# Designing a minibinder against a phage tail assembly chaperone

This site on a phage tail assembly chaperone poses a problem of mixed chemistry. Its helices display leucine, isoleucine and methionine beside aspartate, lysine and asparagine. A binder has to cover the nonpolar surface without cutting polar groups off from water and leaving them unpaired.

Target sequence: MNLEQLKKKGGVVADALVAKKVEWKHVDETGKEVTDKFTVHVRRHAFGAMELMHAGGEAERFKNARYLSASIMLGTDGGEELPFEDAVNLDPDLGILLLKAVNEVNNPPAKKSPRPKRSGTSSSLTA

Starting minibinder, 64 residues: MDEIERRFERAARAPNNPSFKFVAHLIRLRIRRLVARGTPAARARAREYLDIFLDLARSPYFRQ

Predicted complex (target, then binder):
Amino acid sequence: MNLEQLKKKGGVVADALVAKKVEWKHVDETGKEVTDKFTVHVRRHAFGAMELMHAGGEAERFKNARYLSASIMLGTDGGEELPFEDAVNLDPDLGILLLKAVNEVNNPPAKKSPRPKRSGTSSSLTA
Amino acid sequence: MDEIERRFERAARAPNNPSFKFVAHLIRLRIRRLVARGTPAARARAREYLDIFLDLARSPYFRQ
């Protein structure tokens, strides 16, 4: 086993993004219920990135917002970062939905049934 | 206590982690409101929140 073989077998996490669909139900400024459906691109974290995220300790503030900022990419091709300051100011229900998307990519179920394919995670959450 | 709330509280017994406790607090409020509303649609949404929480509770990111 050499490095090239290891990379071919997926032993080194590629800097690839995983598209996740998000369905956000909320109330706009006029009081009307709206549904926004969009795609975010989630970064799969490698061993060293996961170590860095755990190194923050309990004293770090806004750990959820930092996790989202490090994991969520925006824009059509996922080329646009979610700034930390904007992650801190997310709608709380949107923040929960984004955490779910990140978790699905970085902590998927141990085994998946070979069932007929279904749409990705889609949840309709309204406060 | 409703079954959805009982399942949530059992899972929310998890480790003393501020980030996990914050997410649990947000989801608890949503579940309580939806269970109190009591319609079939509200119960379905409460189950969605419970499922999200259970998935998050398994994440290494939230464990100490």
């Amino acid at each position: 086993m050499n490095l090239e073989q290891l990379k071919k077998k997926g032993g080194v996490v590629a800097d690839a993004l995983v598209a996740k669909k998000v369905e956000w139900k909320h109330v706009d400024e006029t009081g009307k219920e709206v549904t926004d459906k969009f795609t975010v691109h989630v970064r799969r974290h490698a061993f060293g990135a996961m170590e860095l995220m755990h190194a923050g300790g309990e004293a770090e503030r806004f750990k959820n917002a930092r996790y989202l900022s490090a994991s969520i990419m925006l824009g059509t091709d996922g080329g646009e970062e979610l700034p930390f300051e904007d992650a801190v100011n997310l709608d709380p229900d949107l923040g929960i939905l984004l955490l779910k998307a990140v978790n699905e990519v970085n902590n998927p179920p141990a085994k998946k049934s070979p069932r007929p394919k279904r749409s990705g995670t889609s949840s309709s959450l309204t406060a | 206590m409703d079954e959805i709330e009982r399942r949530f509280e059992r899972a929310a017994r998890a480790p003393n982690n501020p980030s996990f406790k914050f997410v649990a607090h947000l989801i608890r409020l949503r579940i309580r409101r939806l269970v109190a509303r009591g319609t079939p649609a509200a119960r379905a949404r409460a189950r969605e929140y419970l499922d999200i929480f259970l998935d998050l509770a398994r994440s290494p990111y939230f464990r100490q």

All structures and binding outcomes here are computed by a model, and none is measured.

At the start, Leu26 and Ile27 in the binder's second helix rest on target Ile96. Its third helix runs past target Asp93, Leu99, Lys100 and Asn103, and the following loop reaches target Lys63, Asn64 and Tyr67. Each candidate makes substitutions in the working design, the best binder so far, and is compared with it.

## 1. Pro60Asn

Pro60, in the binder's terminal loop, lies against target Asn107 and hydrogen bonds through its backbone to target His54. With asparagine here, predicted binding is weaker. The model finds no reliable placement for the binder, perhaps because proline's ring helps hold the loop in shape.

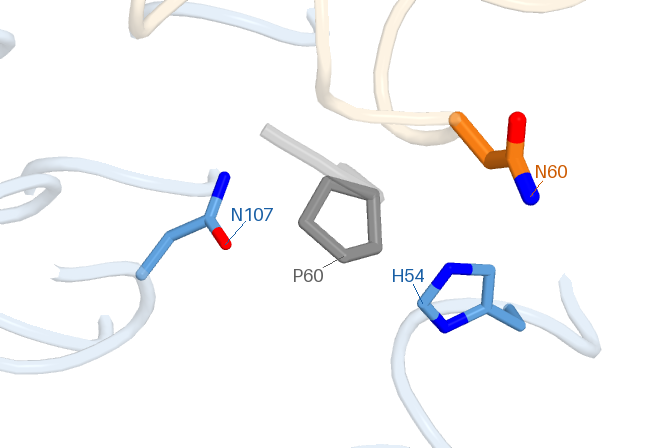
Pro60Asn near target His54 and Asn107, with the old side chain gray, the new one orange and target residues blue. These views use one predicted model apiece and draw its polar contacts as dashes; the text goes by what most predictions agree on, which may be fewer bonds.

## 2. Glu48Leu + Tyr49Thr

In the third helix, Glu48 grazes target Ser124 and Leu125, while binder Tyr49 hydrogen bonds to target Asp93 and also meets Leu125. The modelled interaction gets weaker, and the pose becomes uncertain. Threonine may be too short to replace tyrosine, though either substitution could be responsible.

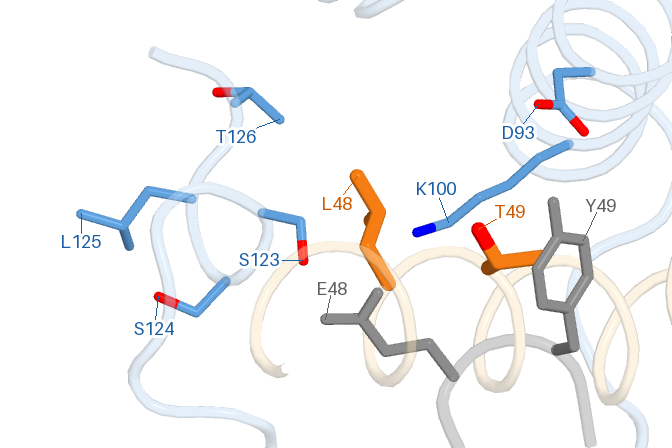
Glu48Leu + Tyr49Thr near target Asp93, Ser124 and Leu125.

## 3. Tyr49His + Leu56Glu

Tyr49, the partner of target Asp93, now changes along with binder Leu56, which lies farther down the same helix against target Leu99 and Asn103. This candidate is less likely to bind, by the model. No dependable pose emerges. Burying a carboxylate beside leucine is plausibly costly, but histidine's effect cannot be separated out.

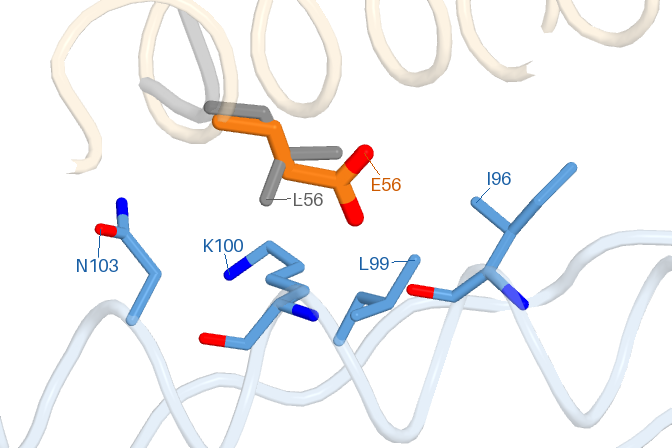
Leu56Glu laid onto the working design's pose, near target Ile96, Leu99 and Asn103.

## 4. Tyr49Phe + Leu56Ser

Binder Tyr49 loses the hydroxyl available to target Asp93, and a small polar residue replaces the leucine facing target Leu99. Predicted binding weakens, with no trustworthy geometry to inspect. Losing the hydrogen bond, the nonpolar contact or both could account for it.

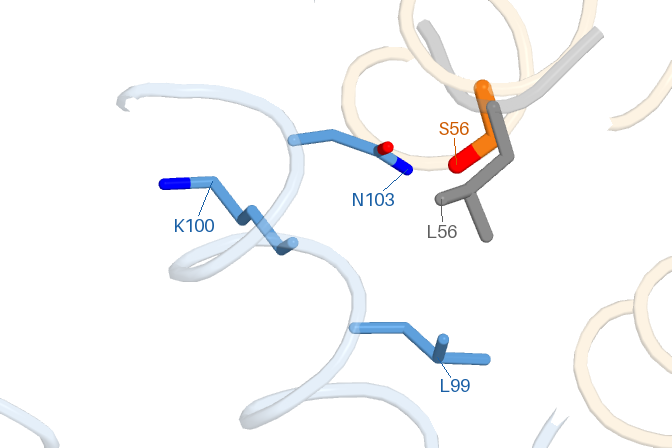
Leu56Ser near target Leu99, Lys100 and Asn103.

## 5. Ile52Lys

Ile52, midway along the third helix, contacts target Lys100 and Leu125. Lysine makes the modelled interaction weaker. The binder's placement is unresolved, but a likely cause is the exchange of nonpolar packing for a positive charge beside the target's own lysine.

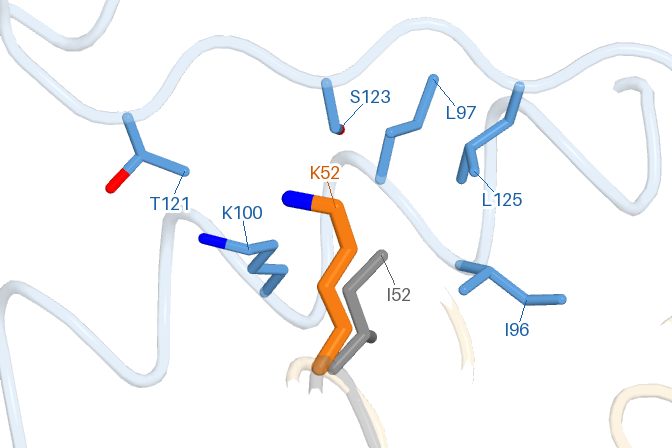
Ile52Lys laid onto the working design's pose, near target Ile96, Lys100 and Leu125.

## 6. Arg45Met + Leu56Gly

On the third helix, Arg45 only brushes target Thr126, whereas binder Leu56 covers target Leu99 and Asn103. The model rates this pair less likely to bind and settles on no clear pose. Glycine removes the side chain and can destabilize a helix. Each candidate lacking Leu56 has lost ground, which suggests that it matters, although it has never changed alone.

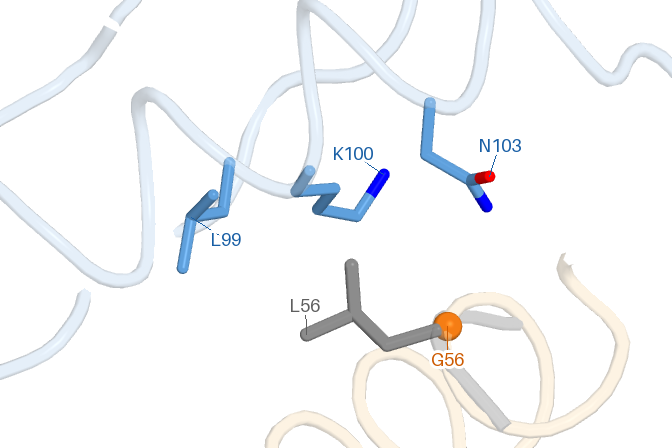
Leu56Gly laid onto the working design's pose, near target Leu99, Lys100 and Asn103.

## 7. Tyr61Arg + Phe62Val

Loop residue Tyr61 leans on target Tyr67 and hydrogen bonds to target Asn64 and the backbone of target Lys63. Binder Phe62 touches target Leu99. Replacing both rings weakens predicted binding. The new contacts cannot be read reliably, but neither replacement offers an aromatic ring, which may be what the loop misses.

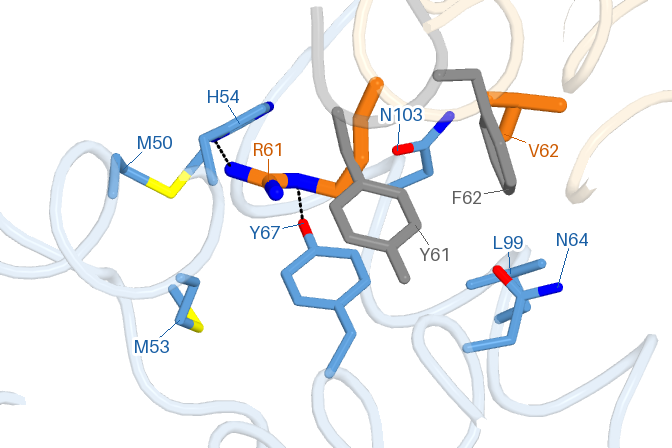
Tyr61Arg + Phe62Val near target Asn64, Tyr67 and Leu99.

## 8. Ser19Gly + Tyr61Phe

Ser19, in the second helix, makes a backbone hydrogen bond to target Asn64, also a partner of binder Tyr61. Predicted binding is about the same, so the starting sequence remains the working design.

Glycine keeps the backbone bond. Phenylalanine gives up tyrosine's hydrogen bonds and rests on target Lys63 and Tyr67. The substitutions could both be neutral, or they could offset each other.

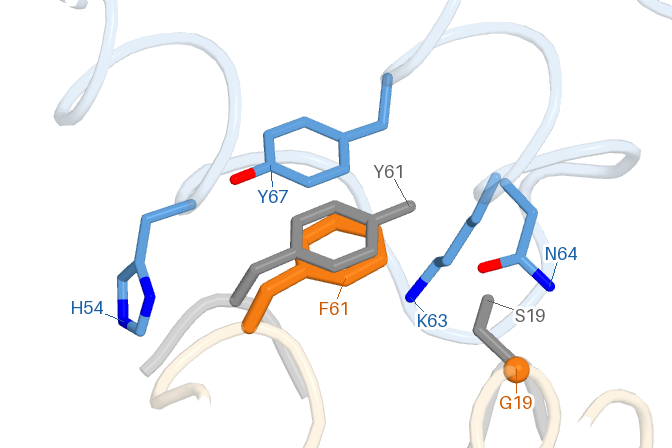
Ser19Gly + Tyr61Phe near target Lys63, Asn64 and Tyr67.

## 9. Glu48Phe

Glu48 makes only glancing contact from the third helix with target Ser124 and Leu125. With phenylalanine, the modelled interaction gets stronger, and this becomes the working design.

The ring settles on target Leu97, the pose shifts, and binder Arg30 now packs against target Asp93. The likely gain is that a little-used charged residue gives way to one that covers hydrophobic surface.

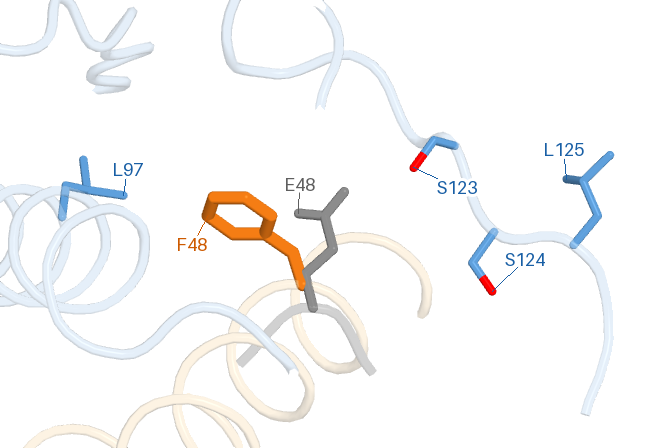
Glu48Phe near target Leu97, Ser124 and Leu125.

## 10. Tyr61Leu

In the shifted pose, binder Tyr61 contacts target Lys63 and Tyr67 and hydrogen bonds to the target backbone at Lys63 and Asn64. Leucine leaves the design less likely to bind, by the model, and without a well-defined pose. Hydrophobicity alone seems insufficient here, and a flat ring may fit better than a branched chain.

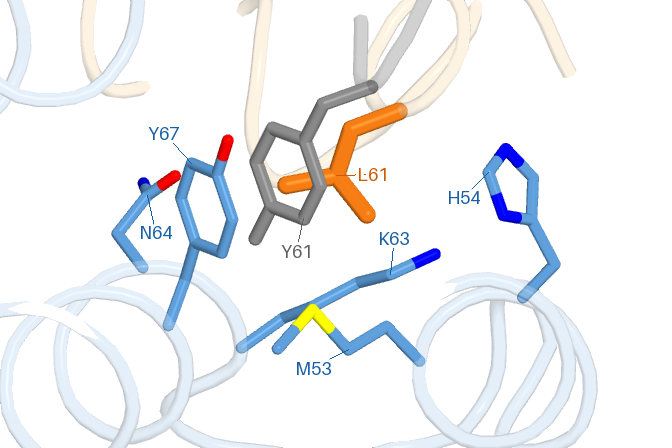
Tyr61Leu near target Lys63, Asn64 and Tyr67.

## 11. Phe20Leu + Arg63Gln

Neither Phe20, in the binder's second helix, nor Arg63, in its terminal loop, touches the target consistently. Predicted binding is stronger, and both substitutions are carried forward.

The new residues make no lasting contact either. Elsewhere, binder Arg30 gains target Ile96, binder Phe48 gains target Lys100, and binder Phe62 loses its packing on target Leu99. The effect appears indirect, and the contacts do not reveal its cause.

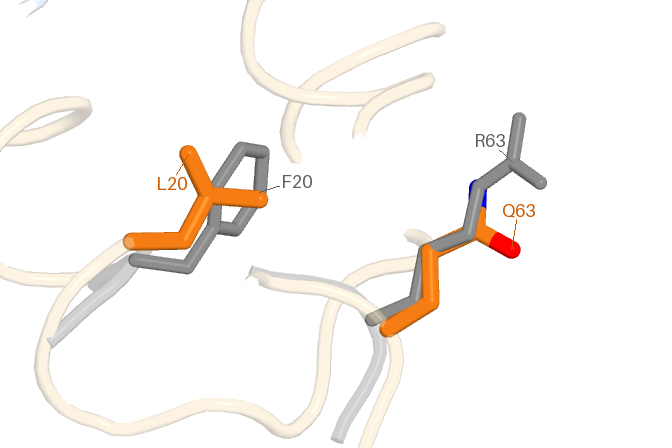
Phe20Leu + Arg63Gln, with no target residue close enough to draw.

## 12. Tyr61Phe

Binder Tyr61 now sits against target Met50 and Tyr67, without its earlier hydrogen bonds. Removing the hydroxyl strengthens the modelled interaction, and Phe61 joins the working design.

The new ring contacts target Met53, Lys63 and Tyr67. It probably keeps the useful aromatic shape while avoiding the cost of partly burying an unpaired hydroxyl.

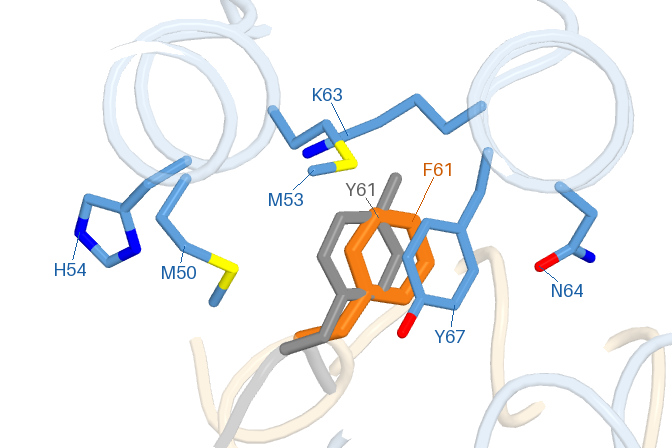
Tyr61Phe near target Met50, Met53, Lys63 and Tyr67.

## 13. Arg30Glu + Phe48Ser

Arg30, in the second helix, forms a salt bridge with target Asp93 and touches target Ile96. Binder Phe48 covers target Leu97 and Lys100. Predicted binding is far weaker after this pair of substitutions.

Glutamate puts a negative charge near target Asp93, serine holds no steady contact, and binder Tyr49 and Ile52 both lose target Ile96. Repulsion and lost packing may both contribute.

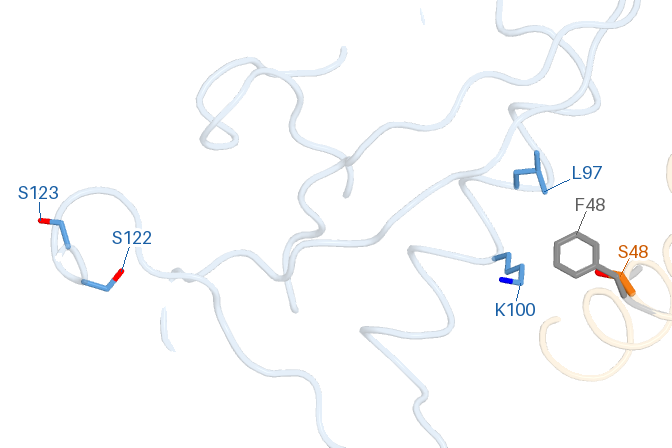
Phe48Ser near target Leu97 and Lys100.

## 14. Arg45Lys + Phe61His

Binder Arg45 rests on target Thr126, and binder Phe61 on target Met53, Lys63 and Tyr67. By the model, this candidate is much less likely to bind, and no credible complex results. A smaller, more polar ring may suit the patch poorly, though the lysine could share the blame.

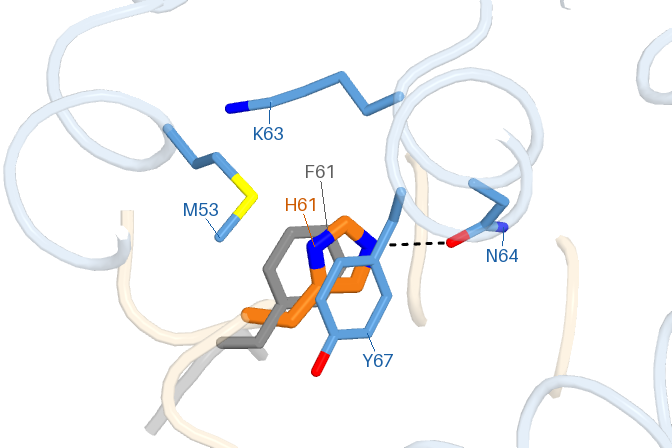
Phe61His near target Met53, Lys63 and Tyr67.

## 15. Ser19Ala

Binder Ser19 still hydrogen bonds to target Asn64 through its backbone. Alanine leaves predicted binding essentially unchanged, and the working design keeps serine. The bond persists with alanine, suggesting that the hydroxyl contributes little.

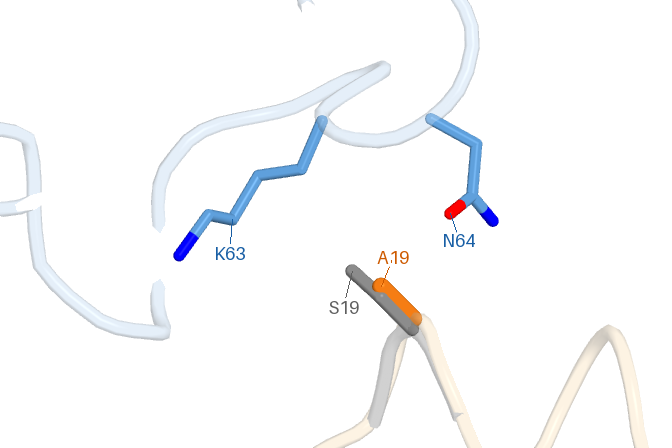
Ser19Ala near target Lys63 and Asn64.

## 16. Ser19Gly

The same backbone partner of target Asn64 now loses its side chain altogether. The modelled interaction gets weaker.

The bond survives, but binder Arg30 loses its packing against target Asp93. Since alanine is tolerated, glycine's flexibility may loosen the helix. This cost could have masked a benefit from Tyr61Phe in candidate 8, although the surrounding sequence differs.

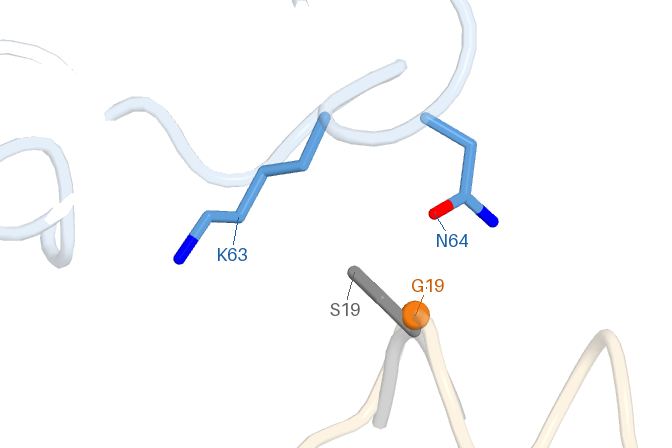
Ser19Gly near target Lys63 and Asn64.

## 17. Leu26Phe + Phe61Ile

Leu26, in the second helix, covers target Pro92 and Ile96, while binder Phe61 meets target Met53, Lys63 and Tyr67. Predicted binding becomes much weaker.

Phe26 keeps leucine's partners. Ile61 still touches target Met53 and Tyr67, but trades packing on target Lys63 for a backbone hydrogen bond. Binder Tyr49 and Ile52 lose target Ile96. Extra bulk at 26 might pry the helices from the target, or the missing ring at 61 might unsettle the fit.

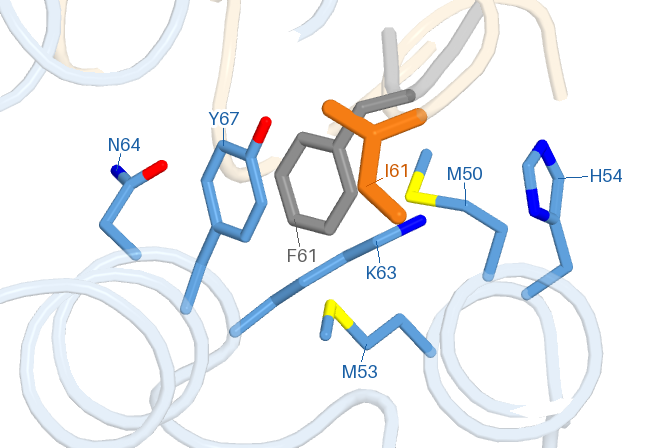
Phe61Ile near target Met53, Lys63 and Tyr67.

## 18. Asp55Ser + Pro60Tyr

Asp55, in the third helix, makes a backbone hydrogen bond to target Asn103, and binder Pro60 touches target Asn107. The candidate is less likely to bind, by the model.

Serine adds a hydrogen bond to target Asn103. Tyrosine reaches target Met50 and His54 and makes a backbone bond to target Asn107, which binder Ser59 now touches too. These gains do not explain the result. As in candidate 1, losing proline's rigidity is a possible cost.

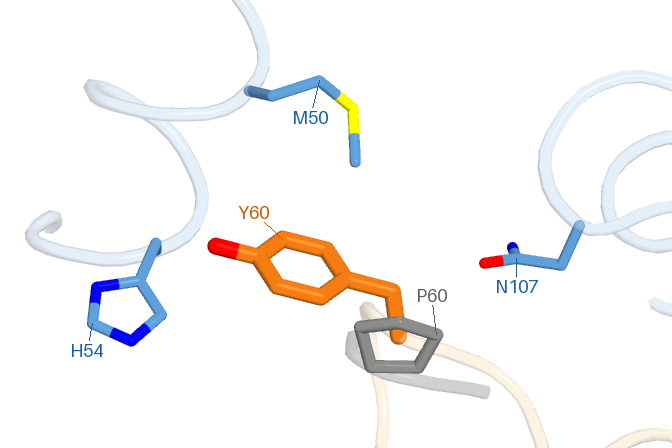
Pro60Tyr near target Met50, His54 and Asn107.

## 19. Arg30Gln + Phe62Tyr

Binder Arg30 pairs with target Asp93 and lies on target Ile96, while loop residue Phe62 only skims target Asn64 and Leu99. Predicted binding is stronger, and both substitutions are kept.

Glutamine scarcely reaches target Asp93, tyrosine hydrogen bonds to target Asn64, and binder Arg45 gains contact with target Lys25. The new hydrogen bond may help, but neither substitution is tested alone. The salt bridge appears dispensable in this setting.

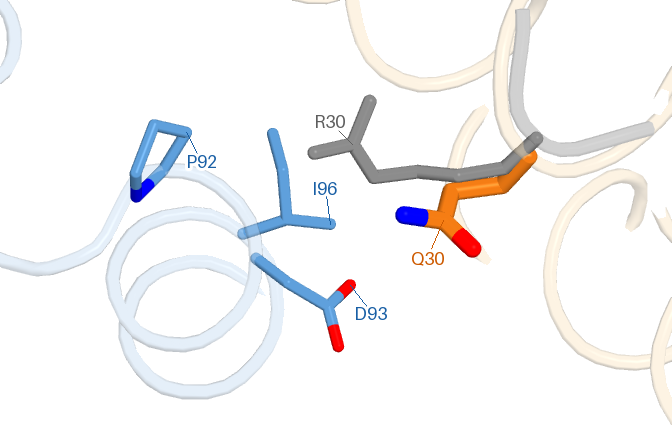
Arg30Gln near target Pro92, Asp93 and Ile96.

## The final design

Candidate 19 is the best overall, with far stronger predicted binding than the start and a confidently modelled interface. It carries Phe20Leu + Arg30Gln + Glu48Phe + Tyr61Phe + Phe62Tyr + Arg63Gln.

Final sequence: MDEIERRFERAARAPNNPSLKFVAHLIRLQIRRLVARGTPAARARARFYLDIFLDLARSPFYQQ

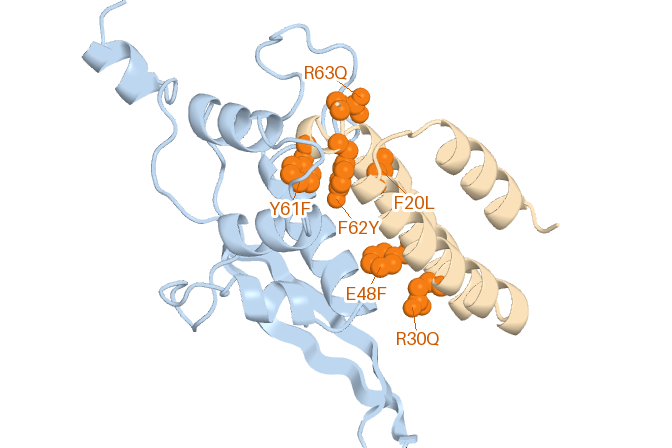
The final complex, with the target pale blue, the binder pale orange and side chains that differ from the start as orange spheres.

## What this target wants from a binder

The predictions favor nonpolar cover over target Ile96, Leu97, Leu99 and the side chain of Lys100. Binder Val23, Leu26, Ile27, Tyr49 and Ile52 gather around target Ile96, flanked by binder Phe48 and Leu56. Single substitutions support phenylalanine over glutamate at 48 and isoleucine over lysine at 52. The case for Leu26, Tyr49 and Leu56 rests on paired changes.

In the binder's loop, the model prefers phenylalanine at 61, against target Lys63 and Tyr67, and appears to favor proline at 60. Hydrogen bonds complete the interface: from binder Tyr49 to target Asp93, from binder Tyr62 to target Asn64, and from the binder's backbone at 19 and 55 to target Asn64 and Asn103. Position 19 accepts serine or alanine, and position 30 need not be positive.

The predictions argue against glycine at 19, lysine at 52, asparagine at 60 and leucine at 61. Less directly, they disfavor a negative charge facing target Asp93, serine at 48, small or charged residues at 56, and arginine, histidine or isoleucine at 61.